The target was a single-stranded DNA-binding protein from Actinomycetes.

Target sequence: MTGKTPMTITGNLCADIELRFTPNGVAVTNFTVASTPRHYNKQTLKWEDGETLFIRCRVWRDQAENMAESRLRKGTRVTVTGNLQQASWQDEQENKHTVYELEAEDVAASMRYAQVTVKRIVRDQQESGTHTTQTRGAEAAQPV

Starting nanobody, numbered sequentially along the chain: EVQLVESGGGLVQAGGSLRLSCVASGIKGKSYNLAWYRQPPGNERDWVATILNQRKFYADSVKGRFTVSRDNAKNTLYLQMNSLEPEDTATYYCWDKDNEIWGQGTLVTVSS

Structure prediction before any mutation:
């Protein structure tokens, strides 16, 4: 699709990460990032907060699972890169709701104010001296 | 050779219970992300339940009736199925996402 709207936002998680699965078994998490811009006021010699931007984000599949397992908490600073999209639905009273969501391509923990421990996801398949599976690949892609 | 072998399927009356087992052998790496899927006759494979590390997730159609669990000492994934309905009739497969391998399936038939 021409006209994708790429966006990067850095800010703090508004809640702990909650993982869920679609009926087809696809992992997903929705979360909101709060980004508060700051500016330096030369008259007061202080940094001052601007208006907070709240962006709803959605992450799928392995990255959603990795986020849920990474002990991210409310207040954790993250950077999210993806494409901004509009989402619409009707509630139980048939009122239409429209919001913007960032479909995330990548989520990174910010190290500006935190130390980060990395645990690599190791799959038992490509290394010399381990076992060889006979049925992987194509079938794994379909059920999720 | 890495293998997943399901067992415990069979014929059961509606309202009955079954417990499925999936025994893993030959796996030397991590096995944290395990799932049950089912394929009703003539239909596509549907997700049933996932255990991710210690957290358990269920399809809406089975919540409250099915329980996924595992015994790490036996390398076995379980699916306890209670209050079975004819719509639960399917071949049930276990899936190990970390090792990207399917079991061969076990047939469950629920009669009315």

All structures and outcomes here were computed, and none was measured.

The first mutant, L52V/K97H, badly underperformed the starting nanobody in silico. In the binder, L52 of CDR2 had rested against the target's helical residues E65 and E69, while K97 of CDR3 had formed salt bridges with target D62 and E65. With the leucine shortened and the lysine replaced by a mostly neutral histidine, the nanobody could not be placed reliably. The starting design remained the template, the basis for further substitutions.

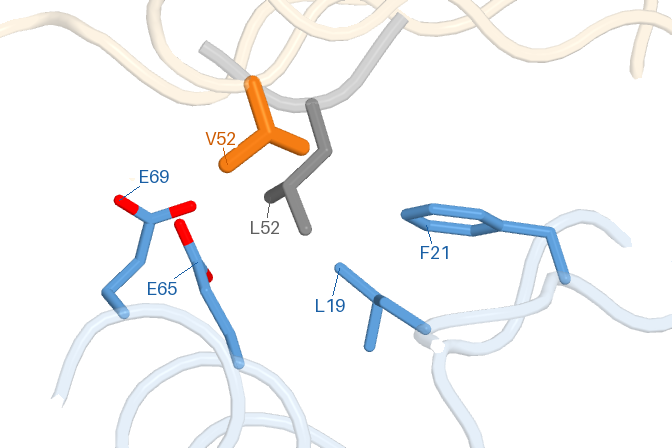
L52V is shown with the old side chain in gray, the new one in orange, and target L19, F21, E65 and E69 in blue. Here and below, any dashes link polar atoms that lie close in one sampled model; the text follows the consensus of the predictions, so the two can differ.

G29K/K97S had a strongly negative predicted effect. Binder G29, in CDR1, had only grazed target D124, whereas serine at 97 removed the charge facing two target carboxylates. No dependable pose emerged. The lost lysine seemed the likelier cause, although neither substitution was tested alone.

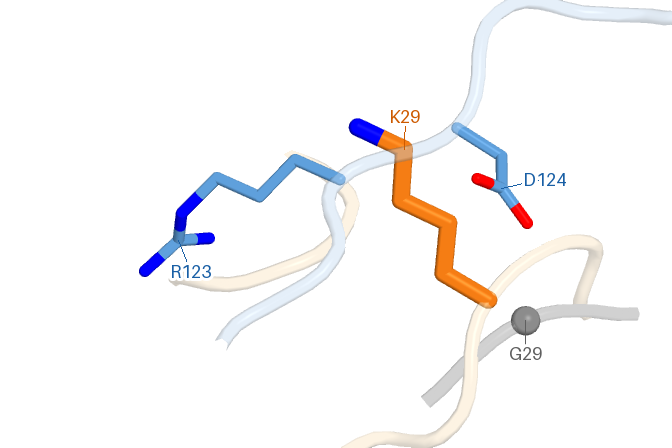
G29K is shown near target R123 and D124.

K30E performed about as well as the template in silico and was not kept. Neither lysine nor glutamate at this CDR1 position held a steady target contact, which may explain why reversing the charge was tolerated. The pose shifted, bringing binder framework residues R45 and W102 against target P143 and Q142, respectively, without a net benefit.

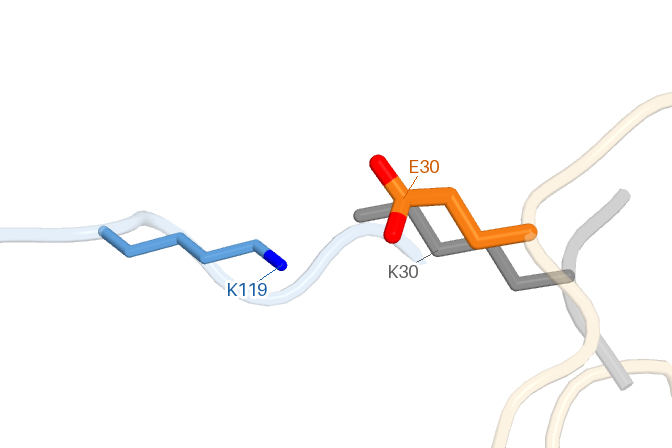
K30E is shown with target K119.

L52D was predicted to diminish binding sharply. It put a carboxylate where leucine had lain against target E65 and E69, and the complex could no longer be modelled with confidence. Repulsion from those glutamates and the loss of nonpolar surface were both plausible reasons.

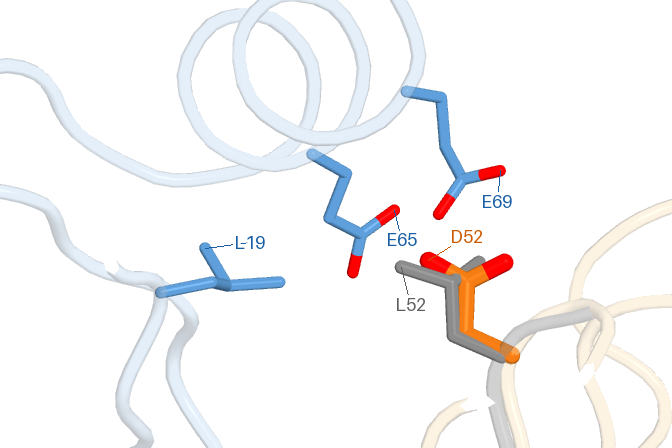
L52D, laid onto the template's pose, is shown with target L19, E65 and E69.

D98A outperformed the starting design in silico and became the template. The CDR3 aspartate had made only glancing contact with target D124. With alanine, the pose shifted, residue 98 formed a backbone hydrogen bond to target R123, and binder N53 settled against target E69. Removing a negative charge beside D124 probably let CDR3 approach this target loop more easily.

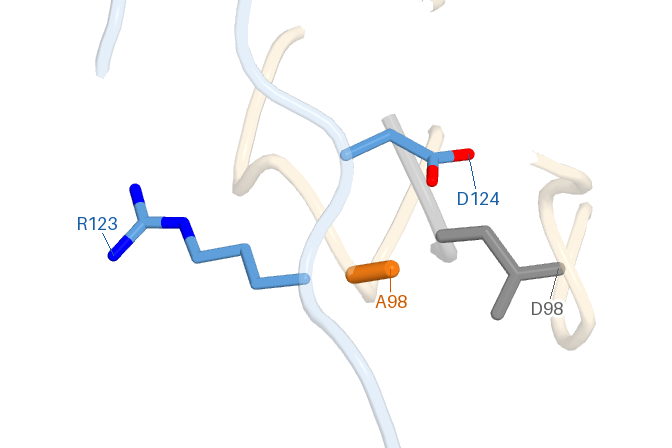
D98A is shown beside target R123 and D124.

For L52K/K97N, the predicted effect was negative. The nanobody adopted a different pose, in which K52 gave up the leucine's packing and took over the salt bridges to target D62 and E65, while N97 merely brushed target N24 and G25. This suggested that the acidic patch attracted a lysine, but that supplying one from position 52 could not replace the original arrangement.

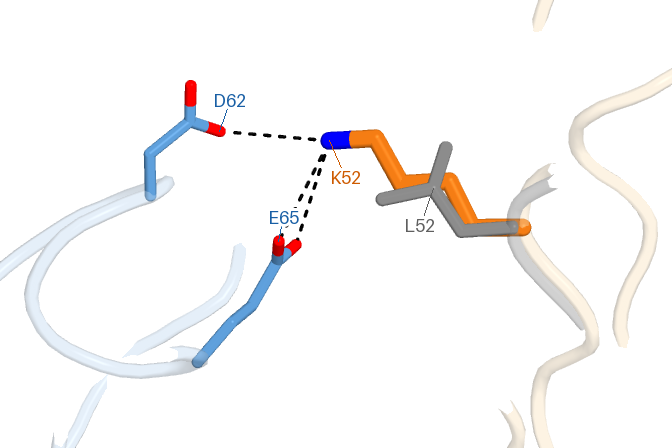
L52K is shown with target D62 and E65, with the old binder laid onto the new pose.

L52N/K97M fell far below the template in silico. Asparagine made the side chain beside target E65 and E69 polar, and methionine kept much of lysine's length but none of the charge that had paired with target D62 and E65. No reliable placement was found, and either substitution could have been responsible.

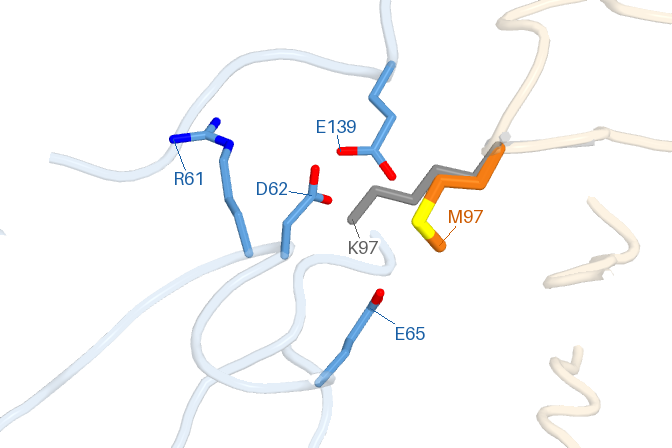
K97M, laid onto the template's pose, is shown with target R61, D62, E65 and E139.

The predicted effect of G29K/K30L was neutral, so the template stayed unchanged. Binder G29 had by then acquired a backbone hydrogen bond to target D124, which K30 touched lightly. In the shifted pose, neither new residue kept a steady contact, suggesting that these CDR1 interactions were dispensable.

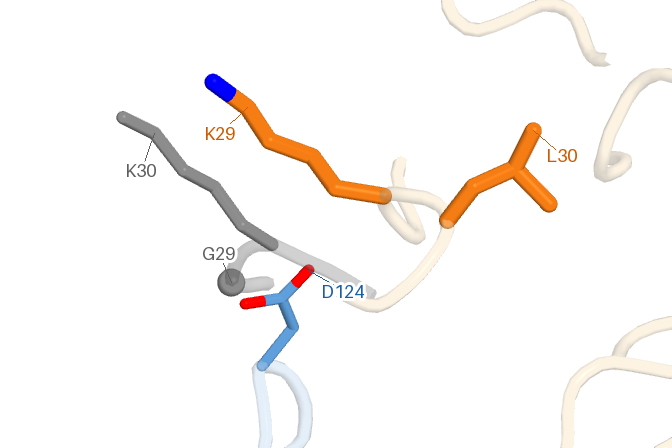
G29K/K30L is shown near target D124, with the old binder laid onto the new pose.

G29Y/F57Y was predicted to boost binding and joined D98A in the template. Y29 lost the glycine's hydrogen bond to target D124 and found no lasting partner. In CDR2, Y57 lay against target L19 and F21 as phenylalanine had, preserving an aromatic ring on this hydrophobic patch, while binder K97 gained packing against target E65. These small contact changes did not clearly explain the gain or reveal which substitution produced it.

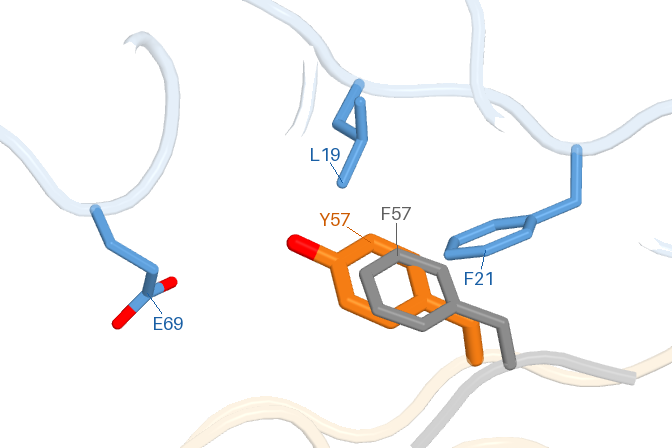
F57Y is shown with target L19, F21 and E69.

Y32F/Y57L underperformed by a wide margin in silico. Binder Y32, in CDR1, had leaned on target I121, and Y57 had covered target L19 and F21, but the mutant yielded no trustworthy pose. Leucine may have been a poor replacement for a broad, flat ring, though losing the hydroxyl at 32 could also have mattered.

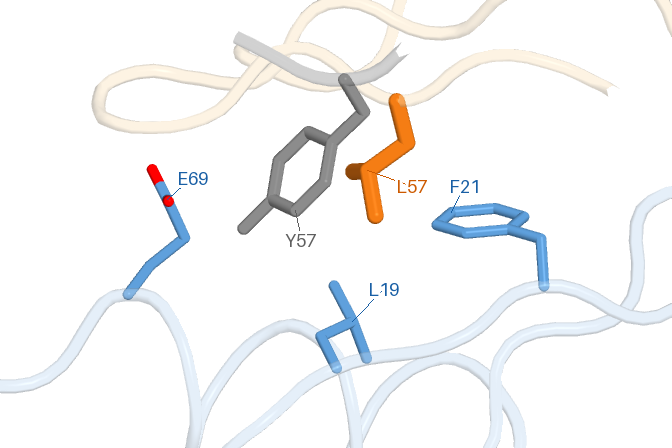
Y57L is shown with target L19, F21 and E69.

R55Y/A98Y was predicted to diminish binding greatly. Binder R55, in CDR2, had formed a salt bridge with target E69 and a hydrogen bond to the backbone of target A68; in the shifted pose, Y55 engaged target R71 instead. Y98 kept its backbone bond to target R123 and added packing there and at I121. Binder W47 gained contact with target N24, but binder N99 lost its bond to the target D124 backbone. The new contacts apparently did not make up for those lost.

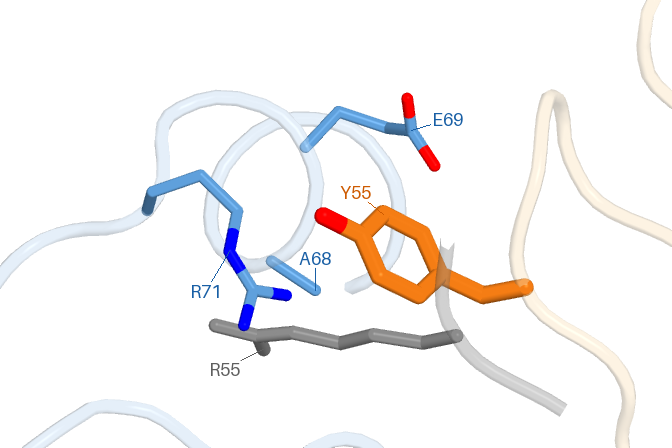
R55Y is shown with target A68, E69 and R71.

N33H/N99R had a positive predicted effect, and both substitutions entered the template. In CDR1, H33 retained the asparagine's hydrogen bond to target E65 and added packing against target F21. In CDR3, R99 replaced a hydrogen bond to the backbone of target D124 with packing and a salt bridge to that residue. As the pose shifted, binder Y32 gained a hydrogen bond to target R123, and the backbone of binder A98 switched partners from R123 to the D124 backbone. Both new side chains appeared to suit their neighbours, but their contributions could not be separated.

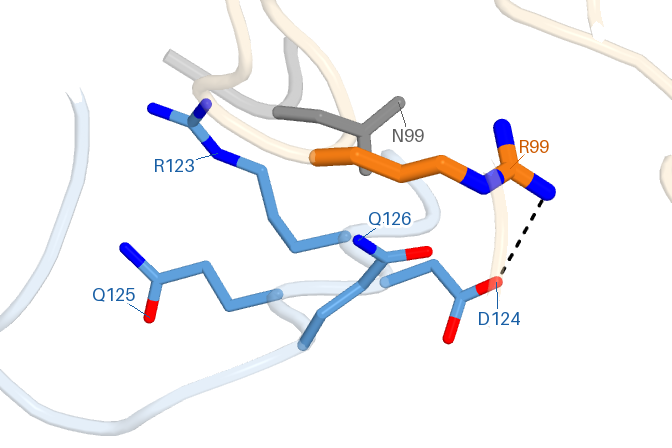
N99R is shown alongside target R123, D124, Q125 and Q126.

With L52F/I101F, the predicted effect was strongly negative. F52 still met target E65 and E69, while CDR3 residue 101 moved from target Q126 to Q134. The pose shifted, and the binder lost the backbone bonds from V2 to target Q126 and from A98 to target D124, along with N53's packing against E69. One or both bulkier rings may have pushed the surfaces out of register.

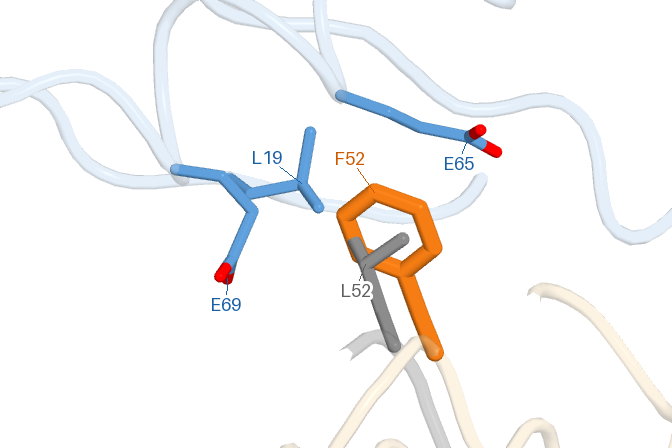
L52F is shown with target L19, E65 and E69.

Y32K/E100K underperformed the template in silico. Binder Y32 had contacted target I121 and R123, and E100, in CDR3, had formed a salt bridge with R123 and a hydrogen bond with target Q125. Neither lysine found a steady partner, and binder V2, A98 and W102 also lost contacts as the pose moved. Replacing two partners of an arginine with positive charges was probably unfavorable.

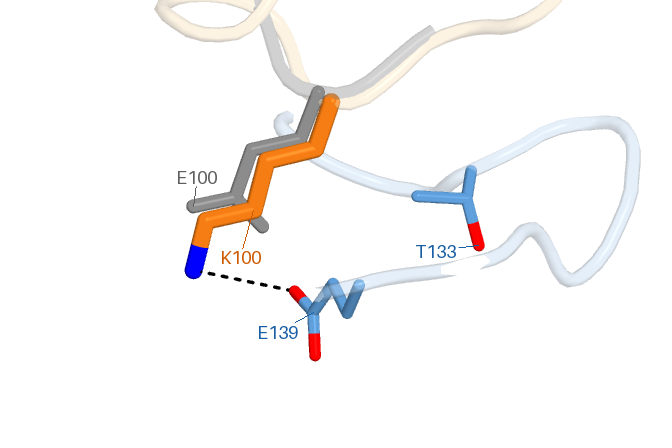
E100K is shown with target T133 and E139, with the old binder laid onto the new pose.

Y32K/R55T was predicted to diminish binding. K32 scarcely reached target I121 and lacked the tyrosine's bond to target R123, while the short, neutral T55 only skimmed target E69, where arginine had made a salt bridge. The shifted pose also cost the binder its contacts from A98 to target D124 and from W102 to target Q134. Either substitution could have accounted for the decline.

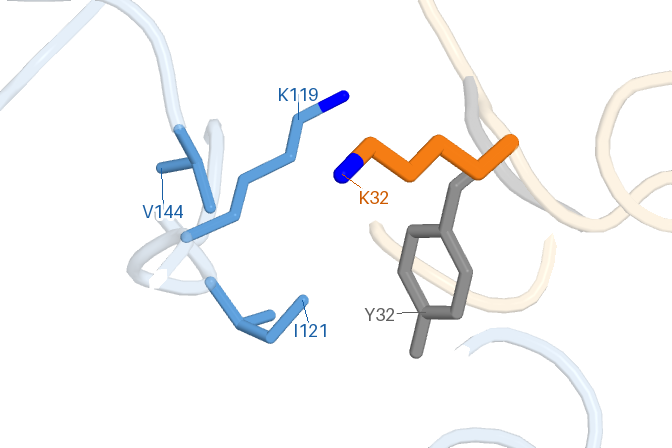
Y32K is shown with target K119, I121 and V144, with the old binder laid onto the new pose.

The best design overall carried G29Y/N33H/F57Y/D98A/N99R. It far outperformed the starting nanobody in silico, and its interface was predicted with confidence.

Final sequence: EVQLVESGGGLVQAGGSLRLSCVASGIKYKSYHLAWYRQPPGNERDWVATILNQRKYYADSVKGRFTVSRDNAKNTLYLQMNSLEPEDTATYYCWDKAREIWGQGTLVTVSS

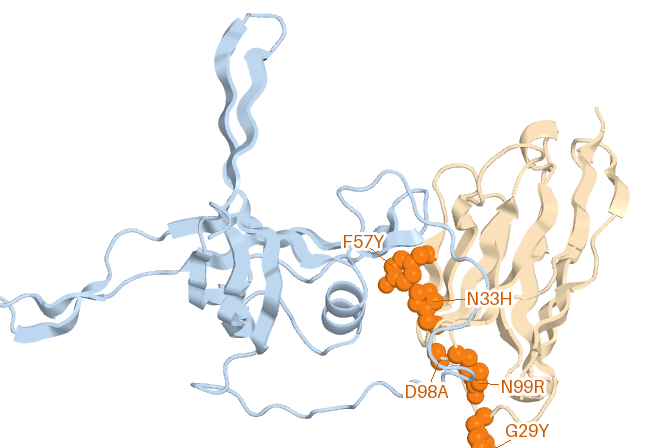
The final complex is shown with the target in pale blue, the binder in pale orange, and side chains that differ from the start as orange spheres.

The predictions favored a binder matched to three parts of this target. At the acidic helical surface formed by target D62, E65 and E69, they favored positive side chains at binder 55 and 97, hydrogen bonding from 33 and 53, and leucine at 52. At the hydrophobic patch around target L19 and F21, they favored an aromatic ring at binder 57, supported by H33, W47 and T50. Along the target loop from I121 to Q126, they favored tyrosine at binder 32, a small neutral residue at 98, arginine at 99 opposite D124, glutamate at 100 opposite R123, and isoleucine at 101. Binder positions 29 and 30 tolerated varied side chains.

The clearest things to avoid, according to the predictions, were aspartates at binder 52 or 98, each beside acidic target residues. Mutants that removed the charge at 55 or 97, reversed it at 100, replaced Y32, lost the ring at 57, or put bulky rings at 52, 98 or 101 also fared poorly in silico, although those lessons came from paired substitutions and were less certain for any one position.